# Fitting a Minibinder to Blasticidin-S Deaminase

The surface covered by the binder lies on blasticidin-S deaminase from Actinomycetes. It takes in a helix near the N-terminus, the loop leading into it, a glycine-rich loop, and a turn with its flanking strands. The binder is an 80-residue miniprotein. All structures and binding effects described here are computational predictions, with no experimental measurements behind them.

Target sequence: MADLRDLSDADFALIEHARQIVESNGDGSISTMGSAARSTTGEIFGAINLYHFTGGPCAELVVLGVAAAHGVRSLETIVAVGDEGRGPVGPCGRCRQVLFDYHPQIRVLLPTGAEGVKSVAIGDLLPYGGRWDVELGTQPYEPT

Starting binder sequence: PIKVEIFDYYQFVIAKITEDREIDGELYEVITYLQFNKEGKLLSVSQRFDNDNEVIYKNDKDAVDAYAYYEDGKYYVVVR

Backbone model:
Amino acid sequence: MADLRDLSDADFALIEHARQIVESNGDGSISTMGSAARSTTGEIFGAINLYHFTGGPCAELVVLGVAAAHGVRSLETIVAVGDEGRGPVGPCGRCRQVLFDYHPQIRVLLPTGAEGVKSVAIGDLLPYGGRWDVELGTQPYEPT
Amino acid sequence: PIKVEIFDYYQFVIAKITEDREIDGELYEVITYLQFNKEGKLLSVSQRFDNDNEVIYKNDKDAVDAYAYYEDGKYYVVVR
């Protein structure tokens, strides 16, 4: 049973940041999703997707790389926003697994139907999923 | 002054309202986020009250009586 949390003012601002990225830089074909993440210390990172038939990265994955390039590996909240007014969009299965493995405490902002956009822990998006713990080299169930 | 920003997304509408409000003699900057469905029904309220001494956050749908409506190609928000 997922723990659906209301959005904070910072969460709404994160959505707007992701929207501005795709609104300003999307091309309607290769780059159609923007993403933004907030670190546990409040830093904001944003990126855009890169479609390719061989498996181009979702915007969320690019954001993780951008944050890592700045030495940031502790992300608190992430969102992806679609172009053409689609708003927040839930992560695909690959992105859920990567987020779970690298940021097991991260929350995701996504639409939940009748409840609107909510903050949901990544573990609730991948119930009973396997997990690779990069620090332990195993698949523990306990968050860090 | 009151600043209102409306974001019209495919499945919902978000309004951000920024205002200064005096409460018990203290001046607060109040930011209110409202989320509506496309029929204009209020789904959530998130508020941040900020003054020199404290920041107070509230998530109480009943704190605001509001609806949104669509007219002439855009959304409008009514707050009581």
């Amino acid at each position: 049973m997922a723990d659906l949390r209301d959005l904070s003012d910072a969460d709404f601002a994160l959505i707007e940041h992701a929207r501005q990225i795709v609104e300003s830089n999307g091309d309607g074909s290769i780059s159609t999703m923007g993403s933004a993440a907030r670190s546990t210390t409040g830093e904001i990172f944003g990126a855009i997707n890169l479609y390719h038939f061989t498996g181009g990265p979702c915007a969320e994955l690019v954001v993780l790389g951008v944050a890592a390039a700045h030495g940031v590996r502790s992300l608190e909240t992430i969102v992806a926003v679609g172009d053409e007014g689609r708003g927040p969009v839930g992560p695909c299965g690959r992105c859920r697994q990567v987020l779970f493995d690298y940021h097991p405490q991260i929350r995701v902002l996504l639409p939940t139907g009748a409840e609107g956009v909510k903050s949901v822990a990544i573990g609730d998006l991948l119930p009973y999923g396997g997990r690779w713990d990069v620090e332990l080299g195993t698949q523990p169930y306990e968050p860090t | 002054p009151i600043k209102v920003e409306i974001f019209d997304y495919y499945q919902f509408v978000i309004a951000k309202i920024t205002e200064d409000r005096e409460i018990d003699g203290e001046l607060y900057e109040v930011i209110t986020y409202l989320q509506f469905n496309k029929e204009g029904k209020l789904l959530s309220v998130s508020q941040r009250f900020d003054n020199d001494n404290e920041v107070i956050y509230k998530n109480d749908k009943d704190a605001v009586d509001a609806y949104a409506y669509y007219e002439d190609g855009k959304y409008y928000v009514v707050v009581r």

Each trial makes one edit to the current lead, the best design so far, and is judged against it.

## Binder loops around the interface

Trial 1. The starting design has no reliable modelled position on the target, so its loop residue Asn59 has no assignable contacts. What does N59Y do?

Prediction: The edit is predicted to diminish binding, and the starting design remains the current lead. The variant cannot be placed reliably either, so contacts offer no explanation.

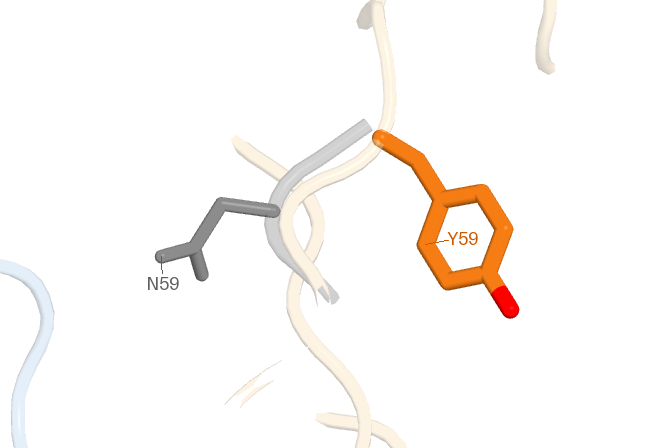
N59Y is shown with the old side chain in gray and the new in orange; target residues, blue in the close-ups, are too distant to appear here. Throughout, dashed lines are the polar contacts of just the one model drawn; some don't hold up in repeat predictions, and the text doesn't count them.

Trial 2. Asn51, another binder loop residue, likewise has no defined partners. How does N51S, which trades its amide for a small hydroxyl, fare?

Prediction: It is predicted to boost binding greatly, and N51S is carried forward. Ser51 makes no lasting contact with the target, so the benefit may be indirect, perhaps through the shape of the binder's loop.

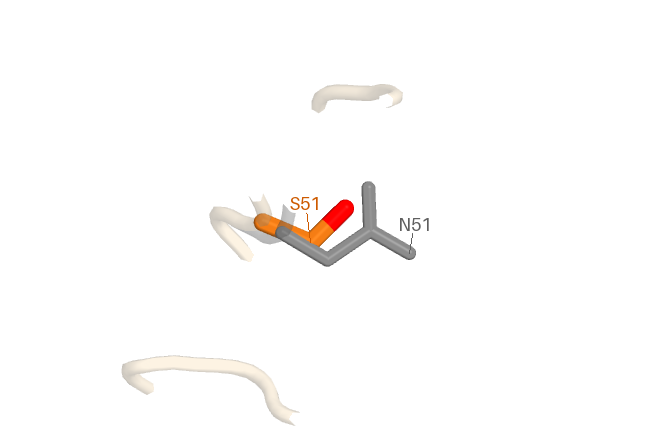
The N51S edit is shown, with no target residue near enough to draw.

## The binder's sheet, the target's helix and nearby loops

Trial 3. Leu43, on the binder's fourth strand, only grazes the target's Ala114, Glu115 and Gly116. What follows from L43T?

Prediction: The edit is predicted to destabilize the complex severely and is dropped. The binder no longer has a dependable placement. Such light contacts hardly explain so large a loss; the leucine may instead support the binder's own fold.

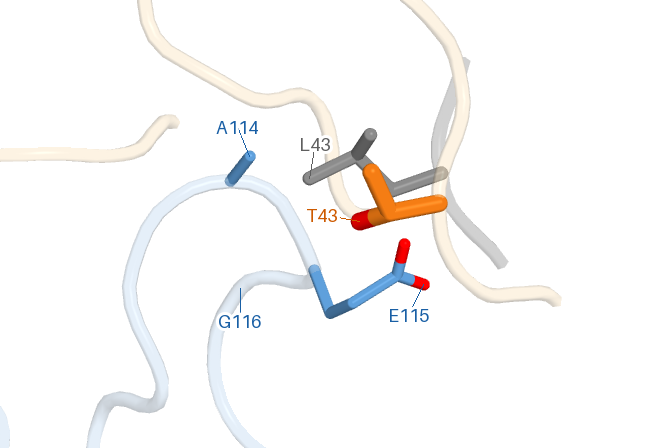
L43T appears beside target residues Ala114, Glu115 and Gly116.

Trial 4. On the same strand, Ser46 hydrogen-bonds to the backbone of the target's Asp9 and rests against its Phe12. What happens when S46A removes the hydroxyl?

Prediction: The predicted effect is positive, and S46A joins the current lead. Ala46 nestles against the target's Ser8, Asp9 and Phe12. A nonpolar methyl group probably suits this spot beside an aromatic ring well enough to outweigh the lost hydrogen bond.

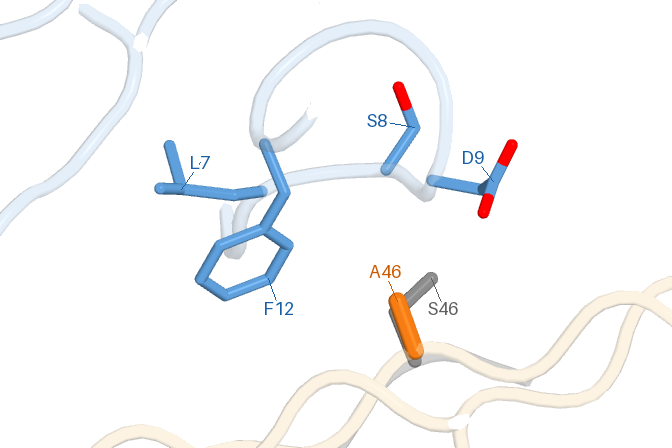
S46A is shown with the target's Leu7, Ser8, Asp9 and Phe12.

Trial 5. The binder's Asp8, on the first strand, has only marginal contact with the target's Gly85. What is the effect of D8T, which removes its charge?

Prediction: This edit is predicted to be harmful, so Asp8 stays. Thr8 has the same marginal contact, which leaves the loss unexplained by the interface.

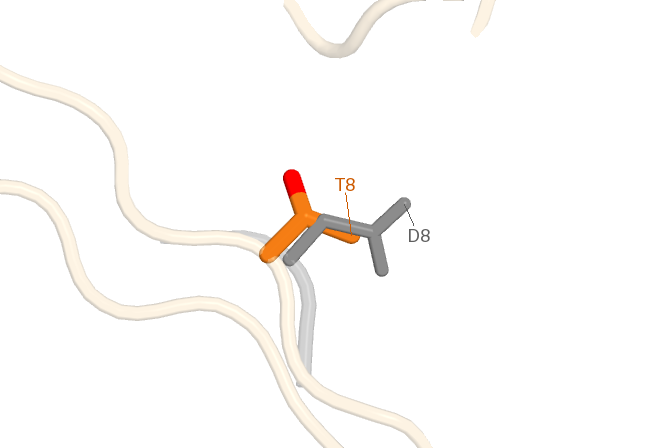
D8T is shown without target residues, as none is close enough to draw.

Trial 6. Tyr33, on the binder's third strand, lies against the target's Asp9 and Phe12 and hydrogen-bonds to its Glu16. How does the smaller ring of Y33H compare?

Prediction: The swap is predicted to be harmless, but brings no gain and is not kept. His33 retains only the contact with the target's Phe12. Elsewhere, the binder's Ala46 loses touch with the target's Asp9, while its Glu5 no longer sits close to the target's Glu16. Relief of that repulsion may offset the lost contacts.

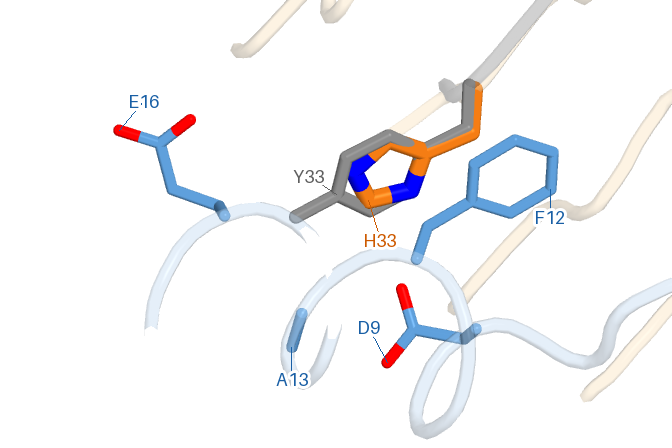
Y33H faces the target's Asp9, Phe12, Ala13 and Glu16.

Trial 7. The binder's Ala46 touches the target's Ser8, Asp9 and Phe12. What comes of placing an imidazole ring there with A46H?

Prediction: A46H is predicted to diminish binding sharply, and alanine is retained. No reliable arrangement of the two proteins emerges. Histidine is probably too large for a space that accepts serine or alanine.

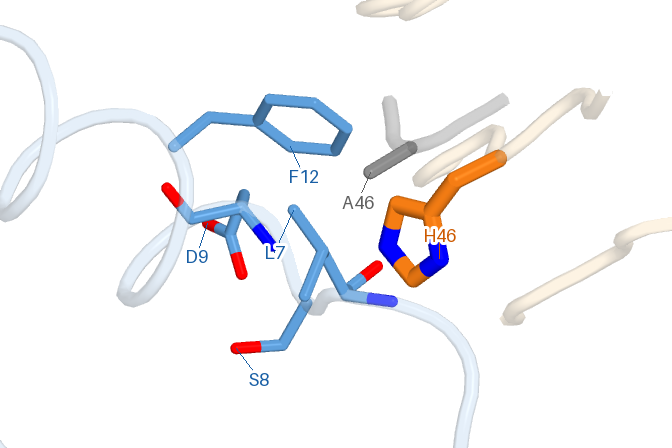
A46H is drawn alongside target residues Leu7, Ser8, Asp9 and Phe12.

Trial 8. Arg48, on the binder's fourth strand, leans on the target's Asp9. How does R48K affect the design?

Prediction: The predicted effect is neutral, and the current lead keeps arginine. Lys48 meets the same aspartate, and the binder's Asn59 gains a hydrogen bond to the backbone of the target's Leu7. Either long, positively charged side chain seems to suit this acidic neighbor.

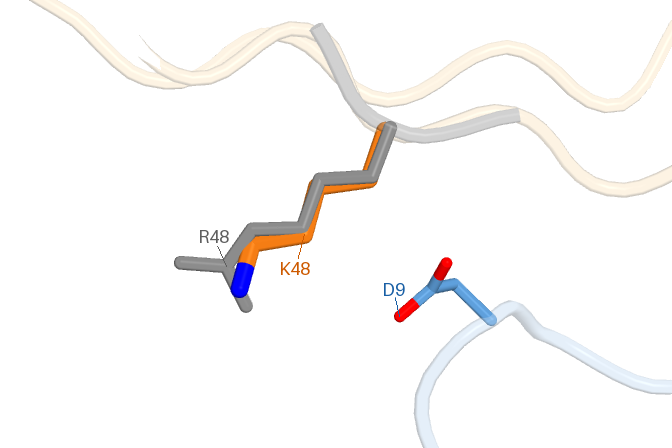
R48K is shown next to the target's Asp9.

Trial 9. From the binder's fifth strand, Tyr57 also reaches the target's Asp9. What does taking away its hydroxyl with Y57F do?

Prediction: Binding is predicted to stay about the same, so the edit is not adopted. Phe57 preserves the contact, suggesting that the hydroxyl contributes little.

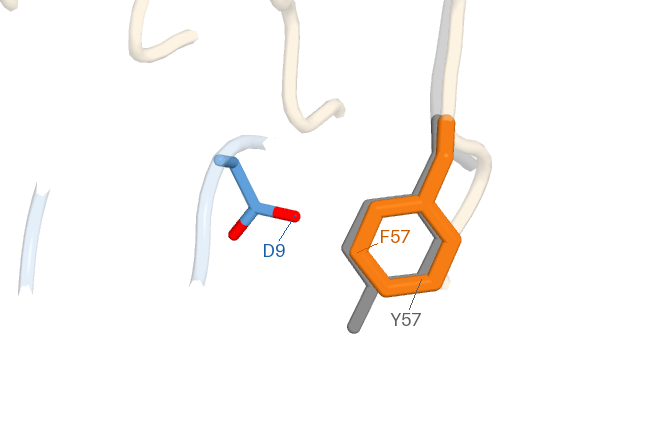
Y57F appears with target residue Asp9.

Trial 10. Back on the fourth strand, Ala46 sits against the target's Ser8, Asp9 and Phe12. How does A46L, with its more hydrophobic side chain, perform?

Prediction: It is predicted to be very harmful and is discarded. The binder loses its well-defined position. Since leucine and histidine differ in chemistry yet share this outcome, size is the likely limit: the strand seems to lie too close to the helix for either.

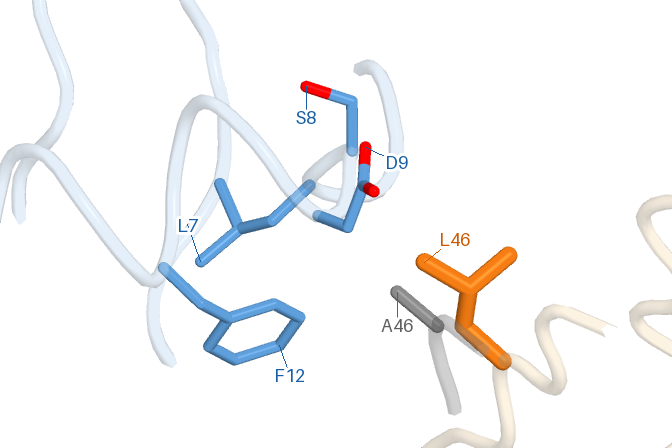
A46L is pictured with the target's Leu7, Ser8, Asp9 and Phe12.

Trial 11. The binder's Tyr33 spans the target's Asp9, Phe12 and Glu16. What results from Y33E?

Prediction: The predicted effect is strongly negative, and Tyr33 remains. The variant has no trustworthy placement. Glutamate probably brings repulsion from the two acidic target residues, and it lacks the ring that both tyrosine and histidine offer to the target's Phe12.

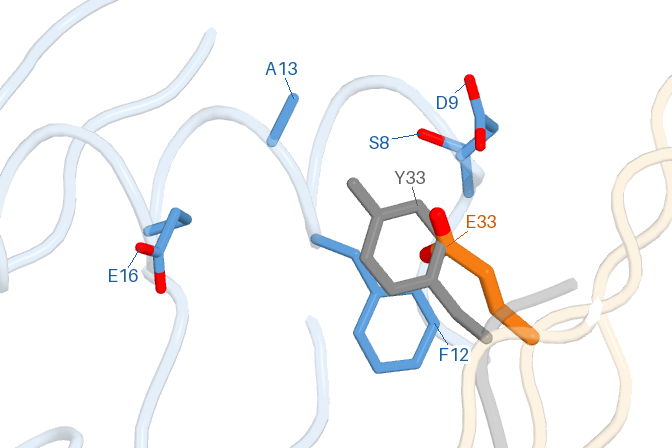
Y33E is shown among target residues Ser8, Asp9, Phe12, Ala13 and Glu16.

## Between the target's helix, turn and glycine-rich loop

Trial 12. Gln35, on the binder's third strand, contacts the target's Phe12, Gly116 and Val117 and hydrogen-bonds to the Val117 backbone. What does Q35W do among these neighbors?

Prediction: The edit is predicted to destabilize the complex greatly and is set aside. The binder cannot be positioned with confidence. Tryptophan likely crowds the site and cannot reproduce the hydrogen bond made by glutamine's slender, flexible side chain.

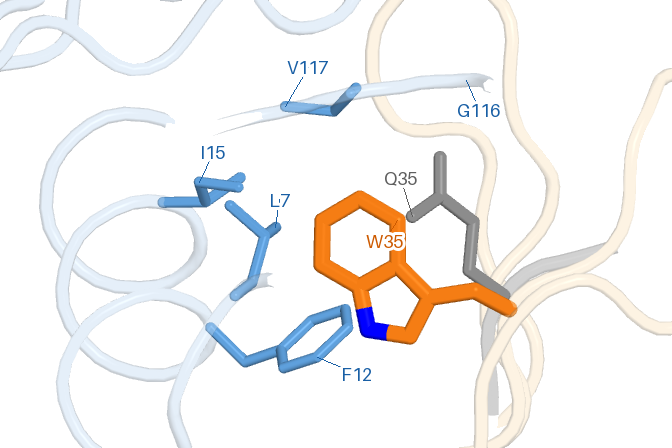
Q35W is drawn with the target's Leu7, Phe12, Ile15, Gly116 and Val117.

Trial 13. Tyr9, in a binder loop, rests against the target's Arg19, Gly85 and Gly87. How does the design respond to Y9R?

Prediction: Y9R is predicted to diminish binding steeply, so tyrosine stays. No convincing bound arrangement is found. A flat ring can lie against both an arginine and exposed glycine backbone, whereas a new positive charge would probably be repelled by the target's Arg19.

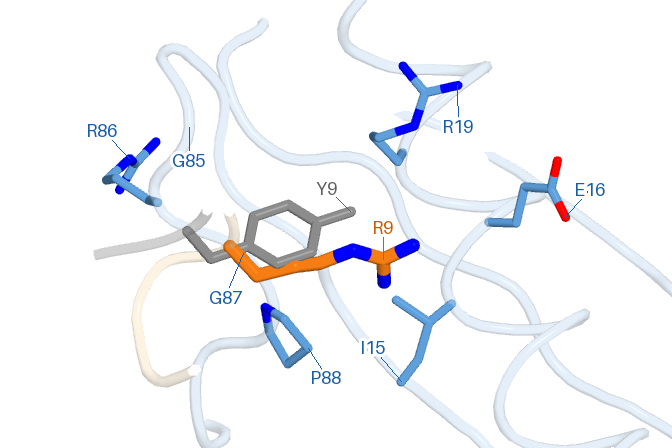
Y9R is shown with nearby target residues, including Arg19, Gly85, Arg86, Gly87 and Pro88.

Trial 14. Ile14, on the binder's second strand, touches the target's Phe12. What changes with the longer, unbranched side chain of I14M?

Prediction: The edit is predicted to be harmless, with no advantage, and Ile14 is kept. Met14 reaches the target's Ile15 and Val117 as well as its Phe12. The wider contact may be balanced by the cost of holding a flexible methionine still.

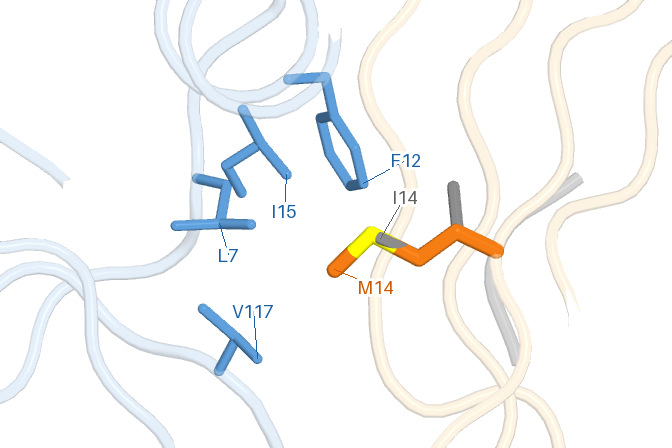
I14M appears with target residues Leu7, Phe12, Ile15 and Val117.

Trial 15. The binder's own Phe12, in the loop before its second strand, presses on the target's Pro88 and Val117. What is the outcome of shrinking it with F12V?

Prediction: This edit is predicted to stabilize the complex, and F12V enters the current lead. Val12 sits against the target's Gly116 and Val117. The binder's Tyr9 now also reaches the target's Arg86 and Pro88, and the binder's Gln11 meets the target's Pro111, although Gln35 loses contact with the target's Gly116. The smaller side chain seems to let the whole loop settle more closely onto the surface.

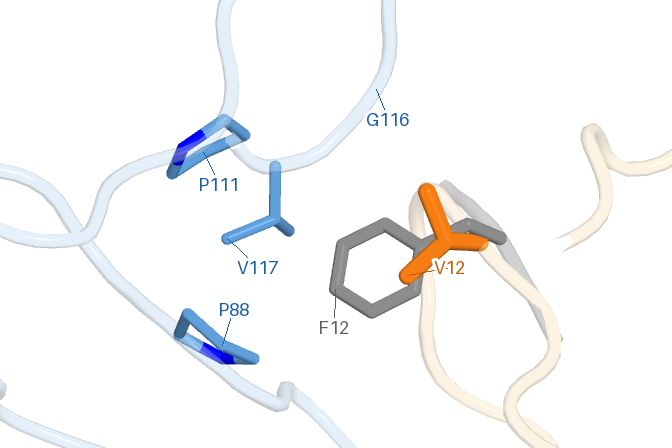
The binder's F12V edit is shown with the target's Pro88, Pro111, Gly116 and Val117.

## The edges of the interface

Trial 16. The binder's Tyr57 lies against the target's Asp9. What happens when Y57E puts a carboxylate there?

Prediction: Predicted binding is essentially unchanged, and the edit is not carried forward. Glu57 still touches that aspartate, bringing like charges together. However, the binder's Arg48 now forms a salt bridge with the target's Asp9, and its Lys16 contacts the target's Glu16, which may compensate.

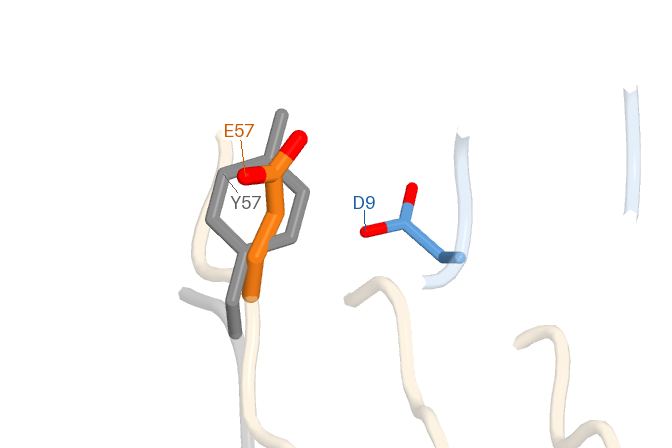
Y57E is pictured beside the target's Asp9.

Trial 17. The binder's loop residue Tyr10 contacts the target's Gly85 and Arg86, and its backbone hydrogen-bonds to that of Gly85. What does Y10H do?

Prediction: The predicted effect is neutral, leaving the current lead as it is. His10 keeps the same contacts and the hydrogen bond. That bond uses no side-chain atoms, which probably helps either ring serve here.

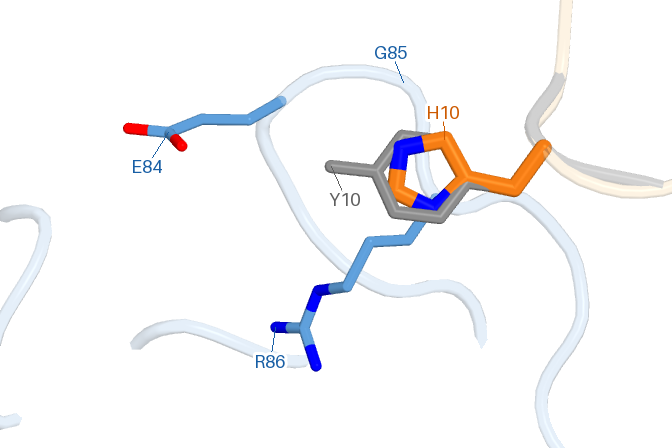
Y10H is shown with target residues Glu84, Gly85 and Arg86.

## The whole interface

The best design overall carries N51S, S46A and F12V, and is predicted to bind far better than the starting design.

Final binder sequence: PIKVEIFDYYQVVIAKITEDREIDGELYEVITYLQFNKEGKLLSVAQRFDSDNEVIYKNDKDAVDAYAYYEDGKYYVVVR

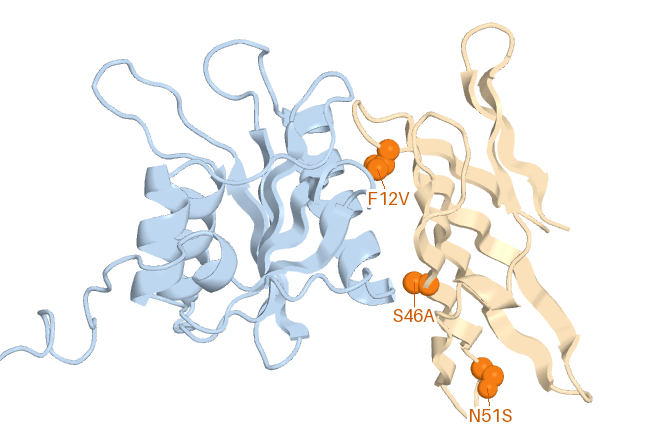
The final complex is shown with the target in pale blue, the binder in pale orange, and the side chains that differ from the start as orange spheres.

Along the target's helix, the predictions favor a close-fitting sheet around Asp9 and Phe12. Binder position 46 needs a very small side chain, with alanine preferred to serine. Position 33 suits a ring, either tyrosine or histidine, and position 14 accepts hydrophobic isoleucine or methionine. Glutamine at 35 links the target's Phe12 to the backbone of its Val117. In the final model, the binder's Lys16 also forms a salt bridge with the target's Glu16, though no edit tests it.

At the target's glycine-rich loop and neighboring turn, the predictions favor tyrosine at binder position 9 and a compact valine at 12. The edges are more forgiving: position 10 takes tyrosine or histidine, 48 takes arginine or lysine, and 57 takes tyrosine, phenylalanine or even glutamate. Binder residues with little or no target contact matter too, with Ser51, Leu43, Asp8 and Asn59 each preferred to the alternative tried.

The predictions argue against bulk at binder position 46, tryptophan at 35, a negative charge at 33 between the target's Asp9 and Glu16, and a positive charge at 9 beside the target's Arg19.